# Fitting a minibinder to the helix and strand edge of a bacterial stress protein

A surface that mixes greasy side chains, polar groups and exposed backbone poses a chemical problem: a binder must cover the nonpolar parts while compensating the polar ones for the water they lose. The target here, a bacterial stress protein, has such a surface where a helix runs beside a strand.

Target sequence: MVEPEVTSEEMKKEEKELLRHMVIFKFKDDASEEAVARLNDSFNDLPNHIPVIKDFEWGLNDSPESFDQDFTHCYMITFHSEKDRDSVYTPHPKHQEFVASLQPHLGKVFVVDYWAK

Starting minibinder, 94 residues: NIREKVINLALEILGKQFPDKNSEEYLTHEKMVRENAEAIESLEDLEKAIEKLKAERDLIRKQSEDGDAFVAVFLIDWLIAVFEKILEILKAQQ

Modelled complex:
């Protein structure tokens, strides 16, 4: 290969710019295990439809400390830019459908966004 | 008129996102579009509508962490993205 069509510095910068979108859920007490499992599967499916999601990771809260406010489901979504998050991810119909399906079951949510250092 | 242009463009975007116009998702988003476009008579009014939506979203976030607030904020963020796209389109036509 001769040289990349995009400069090496621009490619390295883009790959290193990681915008983390952390979302942590607590579901309502009356949310069934089946409903929660379907919502979790739906969230995990978003990367298959939304290519600006560069990384997706989740897990159940296993903190031994009492400061977790009973949150249970933790998700980390990675973008390369604010434009990808705000203009592509947020309005995406699959994302909109997922959030609408959450409404009857979601008790509370905690969201933090940051640039990885 | 500009209000009709904004509504028609927003509904075109919405129809591509949710092709079933009888779905709860379509109807909910359509209501958001129409209610928030009611006072738009100029590009400046569209800009003001976007600023108002951002302020409403920020206020809801400050007042609640619950799931209903999250969904409400998310719908507002969708409309902000749509109106910003329409503003860009209409500015390019001037």
């Amino acid at each position: 290969m001769v040289e990349p069509e995009v400069t090496s510095e621009e490619m390295k910068k883009e790959e290193k710019e990681l915008l983390r979108h952390m979302v942590i859920f607590k579901f309502k007490d009356d949310a069934s295990e089946e409903a929660v499992a379907r919502l979790n599967d739906s969230f995990n499916d978003l990367p298959n439809h939304i290519p600006v999601i560069k990384d997706f990771e989740w897990g159940l809260n296993d903190s031994p400390e009492s400061f977790d406010q009973d949150f249970t489901h933790c998700y980390m979504i990675t973008f390369h830019s604010e434009k990808d998050r705000d203009s592509v991810y947020t309005p995406h119909p699959k994302h909109q459908e997922f959030v609408a399906s959450l409404q009857p079951h979601l008790g509370k949510v905690f969201v933090v966004d940051y640039w990885a250092k | 008129n500009i209000r009709e242009k904004v509504i028609n463009l927003a509904l075109e975007i919405l129809g591509k996102q949710f092709p079933d116009k009888n779905s709860e998702e379509y109807l909910t988003h359509e209501k958001m579009v129409r209610e928030n476009a009611e006072a738009i008579e100029s590009l400046e009014d569209l800009e003001k509508a976007i600023e108002k939506l951002k302020a409403e979203r920020d206020l809801i976030r400050k007042q609640s962490e619950d799931g209903d607030a999250f969904v409400a904020v998310f719908l507002i963020d969708w409309l902000i993205a749509v109106f910003e796209k329409i503003l860009e389109i209409l500015k390019a036509q001037q």

Every structure and effect described here was computed rather than measured, with each effect resting on how a predicted interface was rated.

In the starting design, the binder's fourth helix lay along the target from T90 to V109. Binder residues 65 and 67 met the strand backbone, while Q17, F18 and H29 reached the region from target P91 to E97. Each variant was made from the best design so far, called the parent, and compared with it.

## The strand edge and the fourth helix

The first variant combined E65V and V71L. Binder E65, in a loop, had paired its backbone with that of target V109, and V71, in the fourth helix, had rested against target V99 and Q103. Predicted affinity was about the same, so the parent stayed. V65 kept the pairing and touched target K108, while L71 retained only Q103. Binder D68 gained a hydrogen bond to target Q103 as G67 lost its bond to target G107, so gains and losses may have cancelled.

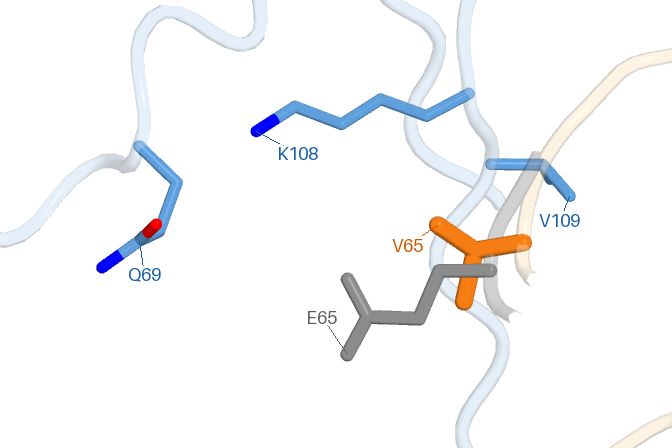
E65V near target Q69, K108 and V109, with the old side chain in gray, the new one in orange and target residues in blue. Only one of the repeated predictions is pictured each time, with dashes for its possible hydrogen bonds; some don't hold up in repeat predictions, and the text doesn't count them.

Next came E25D with E65P. Binder E25, in the second helix, had no lasting target contact, whereas E65 held the backbone link to target V109. The predicted effect was negative, and the binder could not be placed reliably. Proline lacks a backbone NH and may have disturbed the pairing, although E25D could have contributed.

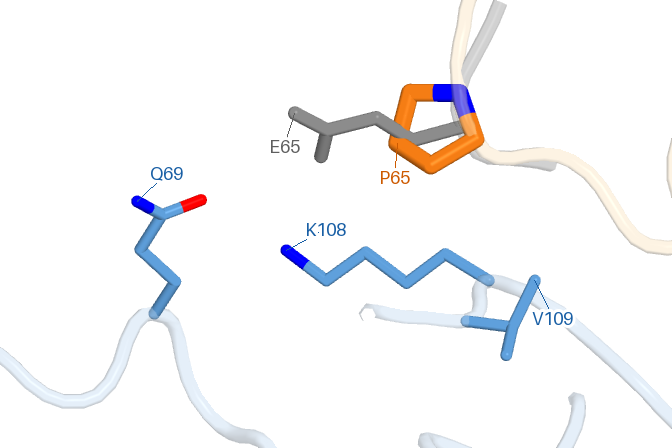
E65P beside target Q69, K108 and V109.

F70I and F74W altered the fourth helix, where F70 had nestled among target V99, L102, L106 and V109, and F74 had covered target H95 and V99. The variant came out level in the prediction. I70 reached only V109, while W74 met V99 and L102, so the larger ring perhaps made up for the smaller neighbour.

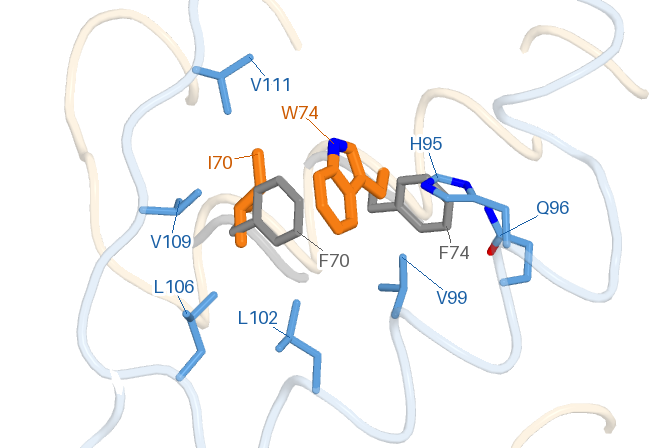
F70I and F74W among target H95, V99, L102, L106 and V109.

G15L added a side chain in the first helix, where the glycine had made no persistent contact with the target. Predicted affinity was essentially unchanged. The leucine found no partner either, presumably because it sat outside the interface.

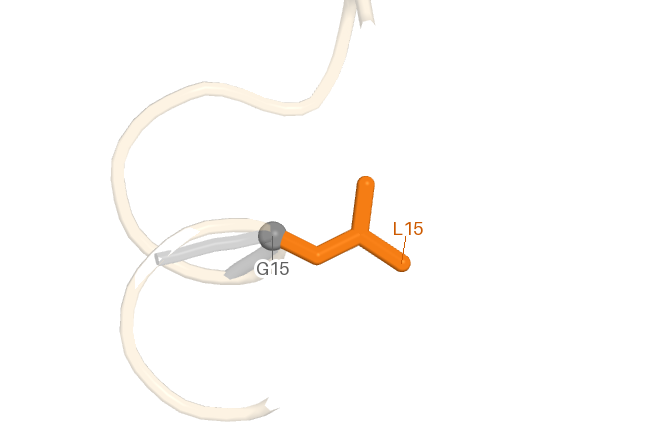
G15L, with no target residue near enough to draw.

Another variant paired E65M with F74W, replacing the glutamate linked to target V109 and the ring lying on target H95 and V99. It was expected to be a weaker binder. No dependable binding arrangement emerged, so contacts could not explain the loss or assign it to either change.

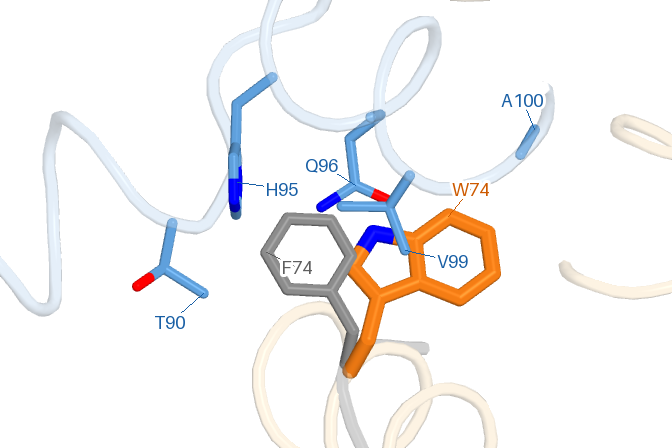
F74W near target T90, H95, Q96 and V99.

F74E, on its own, put an acid in place of the ring against target H95 and V99. Predicted affinity was far higher, and this variant became the parent. E74 still touched V99, and its backbone now formed a hydrogen bond to target Q96. A flexible polar side chain may suit this partly polar spot better than a rigid ring, perhaps by letting the helix settle. The contacts showed no specific role for the charge.

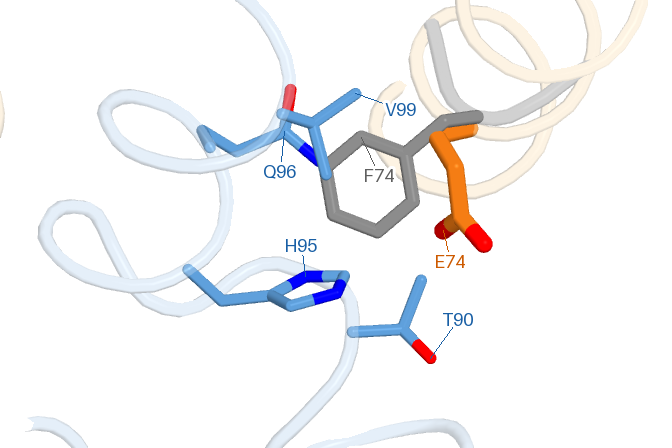
F74E alongside target T90, H95, Q96 and V99.

## The hydrophobic patch and the flanking loops

D66L and F70W were then made together. Loop residue D66 had only grazed target G107, K108 and V109, while F70 in this parent sat against target L102, L106 and V109. The modelled interface deteriorated sharply. L66 remained peripheral, and W70 added target F25 and V99 to its neighbours. That wider reach did not explain the loss, though a crowded indole or an exposed leucine might.

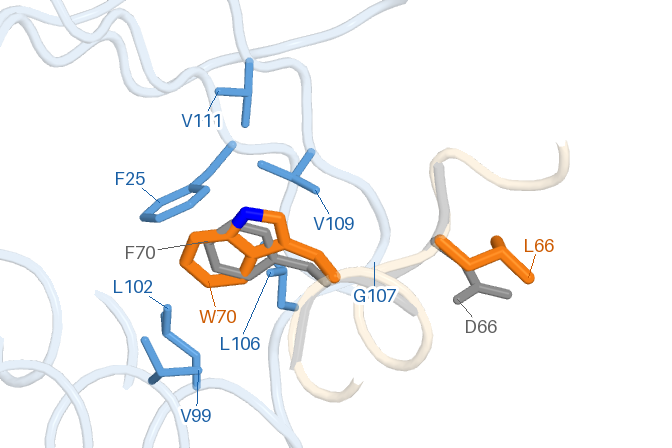
F70W and D66L with target F25, V99, L102, L106, G107 and V109.

D66T changed just the aspartate that skimmed target G107 through V109. The predicted effect was neutral, and the parent was retained. Threonine made the same faint contacts, suggesting that the target asked little of this side chain.

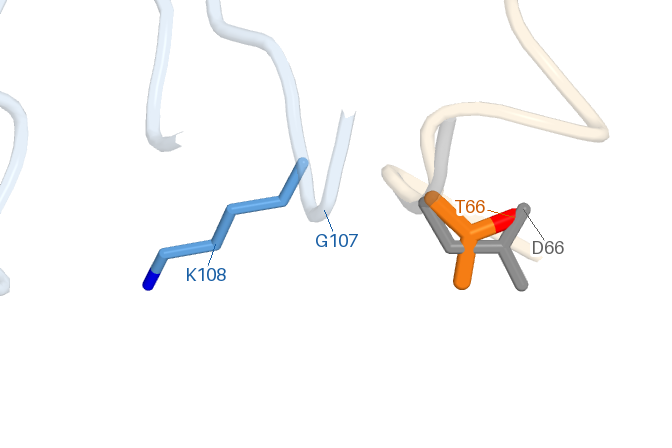
D66T next to target G107 and K108.

F18Y and A81I enlarged residues at the other end of the site. F18, in a binder loop, had leaned on target P93 and E97, and A81, in the fourth helix, on target P91. The variant came out far behind in the prediction. Y18 stayed against P93 and hydrogen-bonded to its backbone but left E97, while I81 touched target T90 as well as P91. There may have been little room for added bulk at one position or the other.

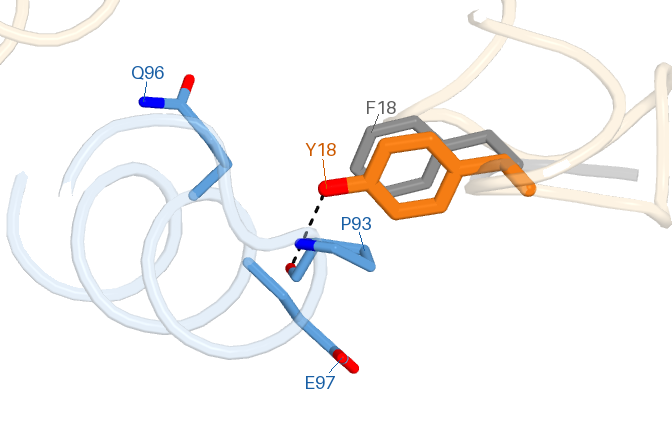
F18Y beside target P93, Q96 and E97.

E65N and D66S replaced neighbouring loop acids with neutral polar residues. In this parent, E65 had touched target K108 and paired with the V109 backbone, while D66 had brushed the same strand. The modelled interface improved, and both changes were carried forward. N65 kept the pairing without the K108 contact, S66 stayed marginal, and binder F70 now reached target F25. The altered loop may have let that ring sit deeper, though neither change was tested alone.

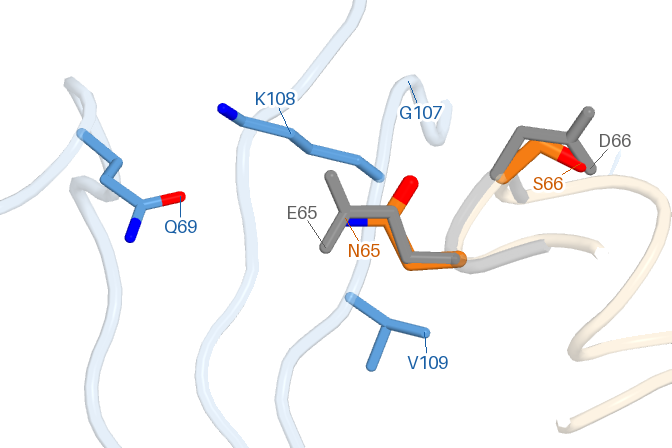
E65N and D66S near target Q69, G107, K108 and V109.

## Around the target's Q96

E74Y and W78V moved aromatic bulk along the fourth helix. E74 had contacted target Q96 and V99, and W78 had lain across target P91 and Q96. Predicted affinity was much lower. Y74 hydrogen-bonded to the backbone of target T90 and Q96 and also touched H95 and V99, but V78 lost P91. Binder F18 slipped off target P93, and F70 off target F25. The pair probably shifted the binder in a way the new bonds could not repay.

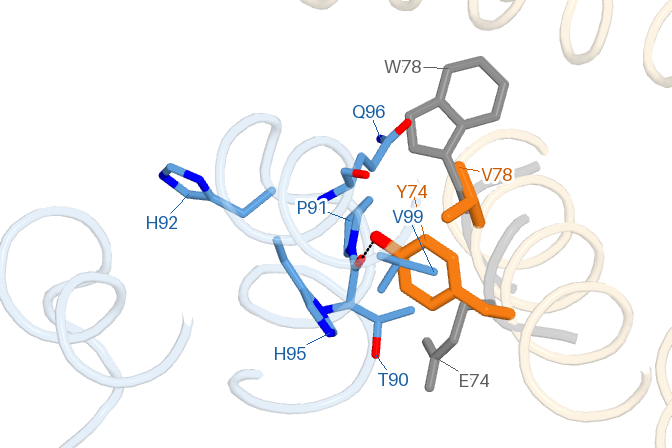
E74Y and W78V among target T90, P91, H95, Q96 and V99.

E25D and H29N trimmed side chains on the second helix. Binder E25 by now rested against the like-charged target E97, and H29 hydrogen-bonded to target Q96. This variant was expected to be a weaker binder. D25 lost the packing but stayed near the negative charge, and N29 hardly reached Q96. Losing the hydrogen bond while keeping the repulsion was a plausible cause.

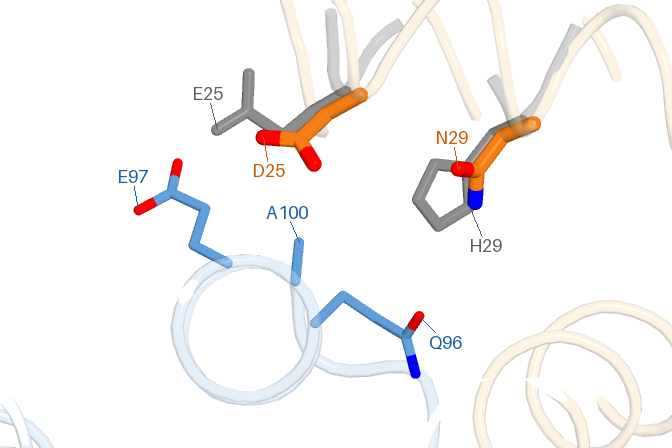
E25D and H29N facing target Q96, E97 and A100.

F18W and W78Y exchanged one aromatic for another at each position. F18 had covered target P93 and E97, and W78 target P91 and Q96. The prediction was about even, so neither change was kept. W18 lay against P93 and Q96 and hydrogen-bonded to E97, while Y78 preserved the tryptophan's partners. Both positions appeared to allow some choice of ring, at least in this combination.

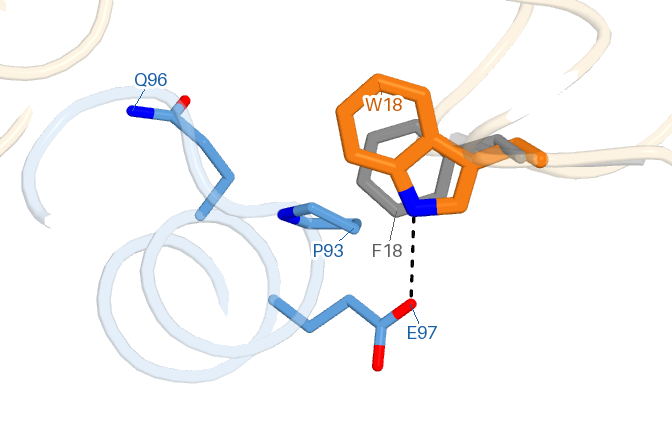
F18W with target P93, Q96 and E97.

H29L and D68T replaced the histidine bonded to target Q96 and a fourth-helix aspartate in glancing contact with target Q103. The predicted effect was strongly negative. Neither new residue stayed in touch with the target. Leucine's side chain cannot hydrogen-bond to Q96, which likely mattered, though D68T may have shared the cost.

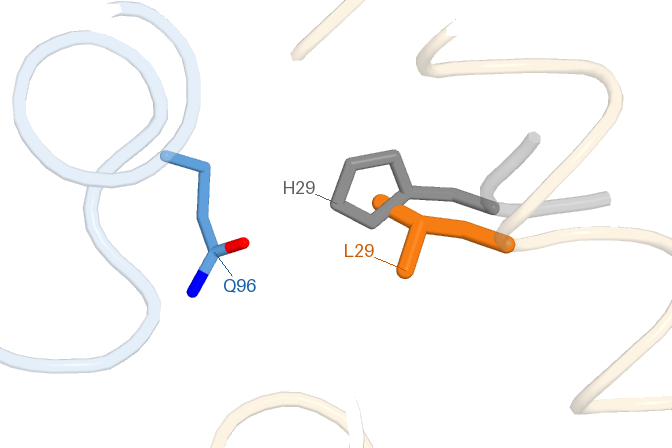
H29L opposite target Q96.

G67Y came with W78F. G67, at the start of the fourth helix, had formed a backbone hydrogen bond with target G107, and W78 had spanned target P91 and Q96. The variant fell far behind in the prediction, with no trustworthy placement on the target. A tyrosine may have obstructed the close approach that glycine allowed, but its effect could not be separated from that of the smaller ring at 78.

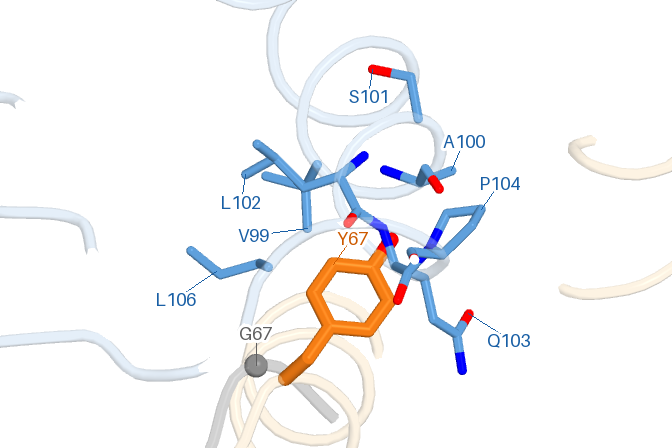
G67Y, laid onto the parent's pose, near target V99, L102, Q103 and L106.

H29K and D77G changed the histidine bonded to target Q96 and a fourth-helix aspartate resting on target T90. Predicted affinity was higher, making this the new parent. K29 kept the hydrogen bond and also lay against Q96, G77 scarcely met T90, and binder E74 gained contact with target H95. Binder E25 no longer sat close to target E97. Lysine's reach and positive charge may have helped, as may the room freed at 77.

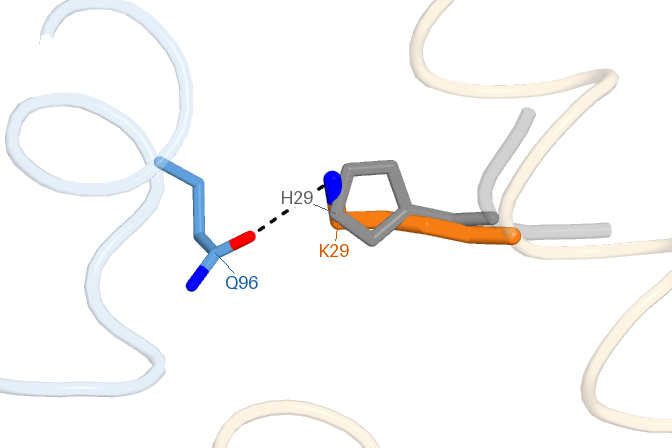
H29K beside target Q96.

K29N and W78Y followed, replacing the lysine that engaged target Q96 and the tryptophan over target P91 and Q96. The modelled interface deteriorated. Y78 kept those partners, but N29 had no stable contact. Binder Q17 also lost its bond to the target P91 backbone, and F18 lost target E97. Because W78Y had been tolerated in another pairing, the short asparagine seemed the likelier cause.

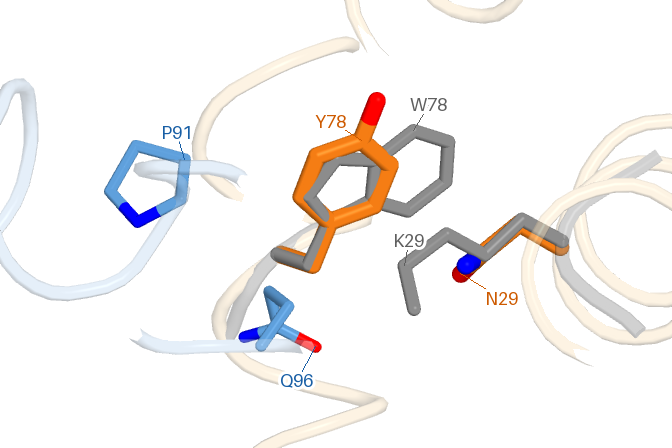
W78Y and K29N near target P91 and Q96.

## Where the loop enters the fourth helix

N65W and G67Q enlarged the binder residues whose backbones paired with target V109 and G107, respectively. The variant was expected to be a much weaker binder. W65 kept its pairing and touched target F71 and F110, while Q67 met target L106 but lost the G107 bond. Binder D68 gained a bond to target Q103, and F70 traded target F25, L102 and L106 for V99. The added bulk probably levered F70 out of its hydrophobic patch.

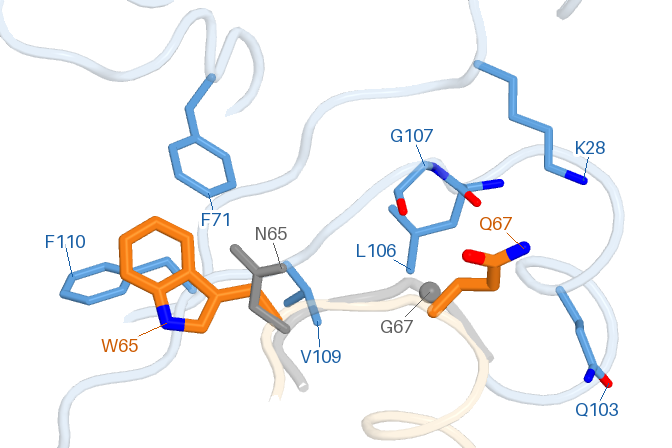
N65W and G67Q among target F71, L106, G107, V109 and F110.

S66Q and G67Y replaced the serine that skirted the target strand and the glycine bonded to target G107. Predicted affinity was far lower. Q66 made no consistent contact, and Y67 leaned on target K28 and L106 without the backbone bond. Binder F70 lost target F25 and L102, again suggesting that a large side chain at 67 held the helix away.

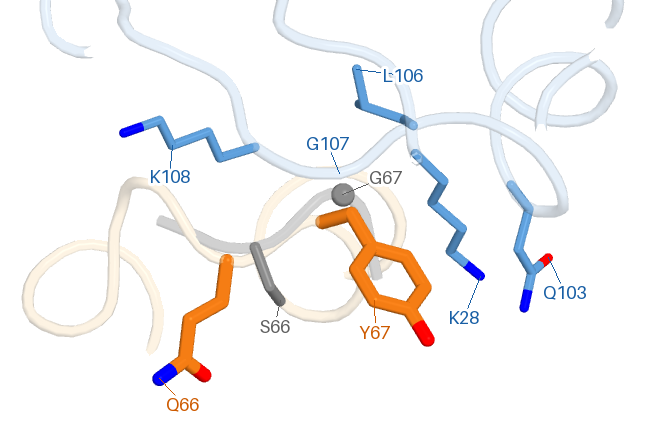
G67Y and S66Q near target K28, L106, G107 and K108.

## The interface as a whole

The best design carried H29K, E65N, D66S, F74E and D77G. It came out far ahead of the starting design in the prediction, and its interface was modelled with confidence.

Final sequence: NIREKVINLALEILGKQFPDKNSEEYLTKEKMVRENAEAIESLEDLEKAIEKLKAERDLIRKQSNSGDAFVAVELIGWLIAVFEKILEILKAQQ

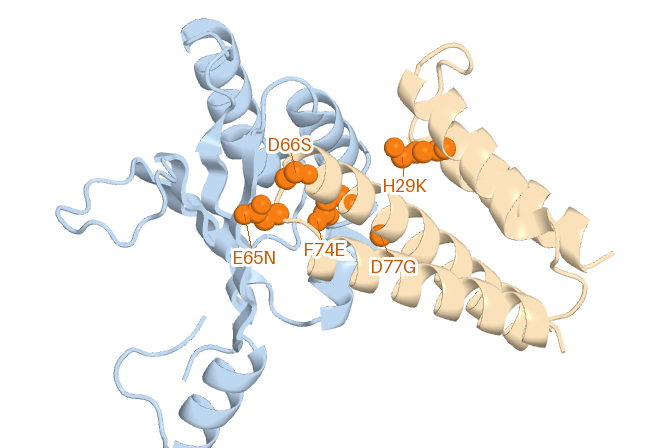
The final complex, with the target in pale blue, the binder in pale orange and side chains that differ from the start as orange spheres.

Along the target strand, the predictions favored backbone pairing, from binder position 65 to V109 and from a glycine at 67 to G107, with neutral polar asparagine and serine at 65 and 66. Next to these, a phenylalanine at 70 filled the patch formed by target F25, L102, L106, V109 and V111, and a valine at 71 covered target V99 and Q103.

Along the target helix, the clearest predicted preference was for glutamate over phenylalanine at binder position 74, the only gain traced to a single change. Position 29 did best with a side chain able to reach and hydrogen-bond to target Q96, especially lysine when paired with glycine at 77. Aromatic rings at 18 and 78 covered target P93 and P91, supported by binder Q17 and the small A81.

The predictions disfavored variants with large side chains at binder position 67, short or nonpolar ones at 29, or proline at 65. Those with extra bulk at 70 or 81, or no ring at 78, also fell behind, though all these warnings came from paired changes. Extra contacts did not pay when they displaced the backbone pairing or the rings already in place.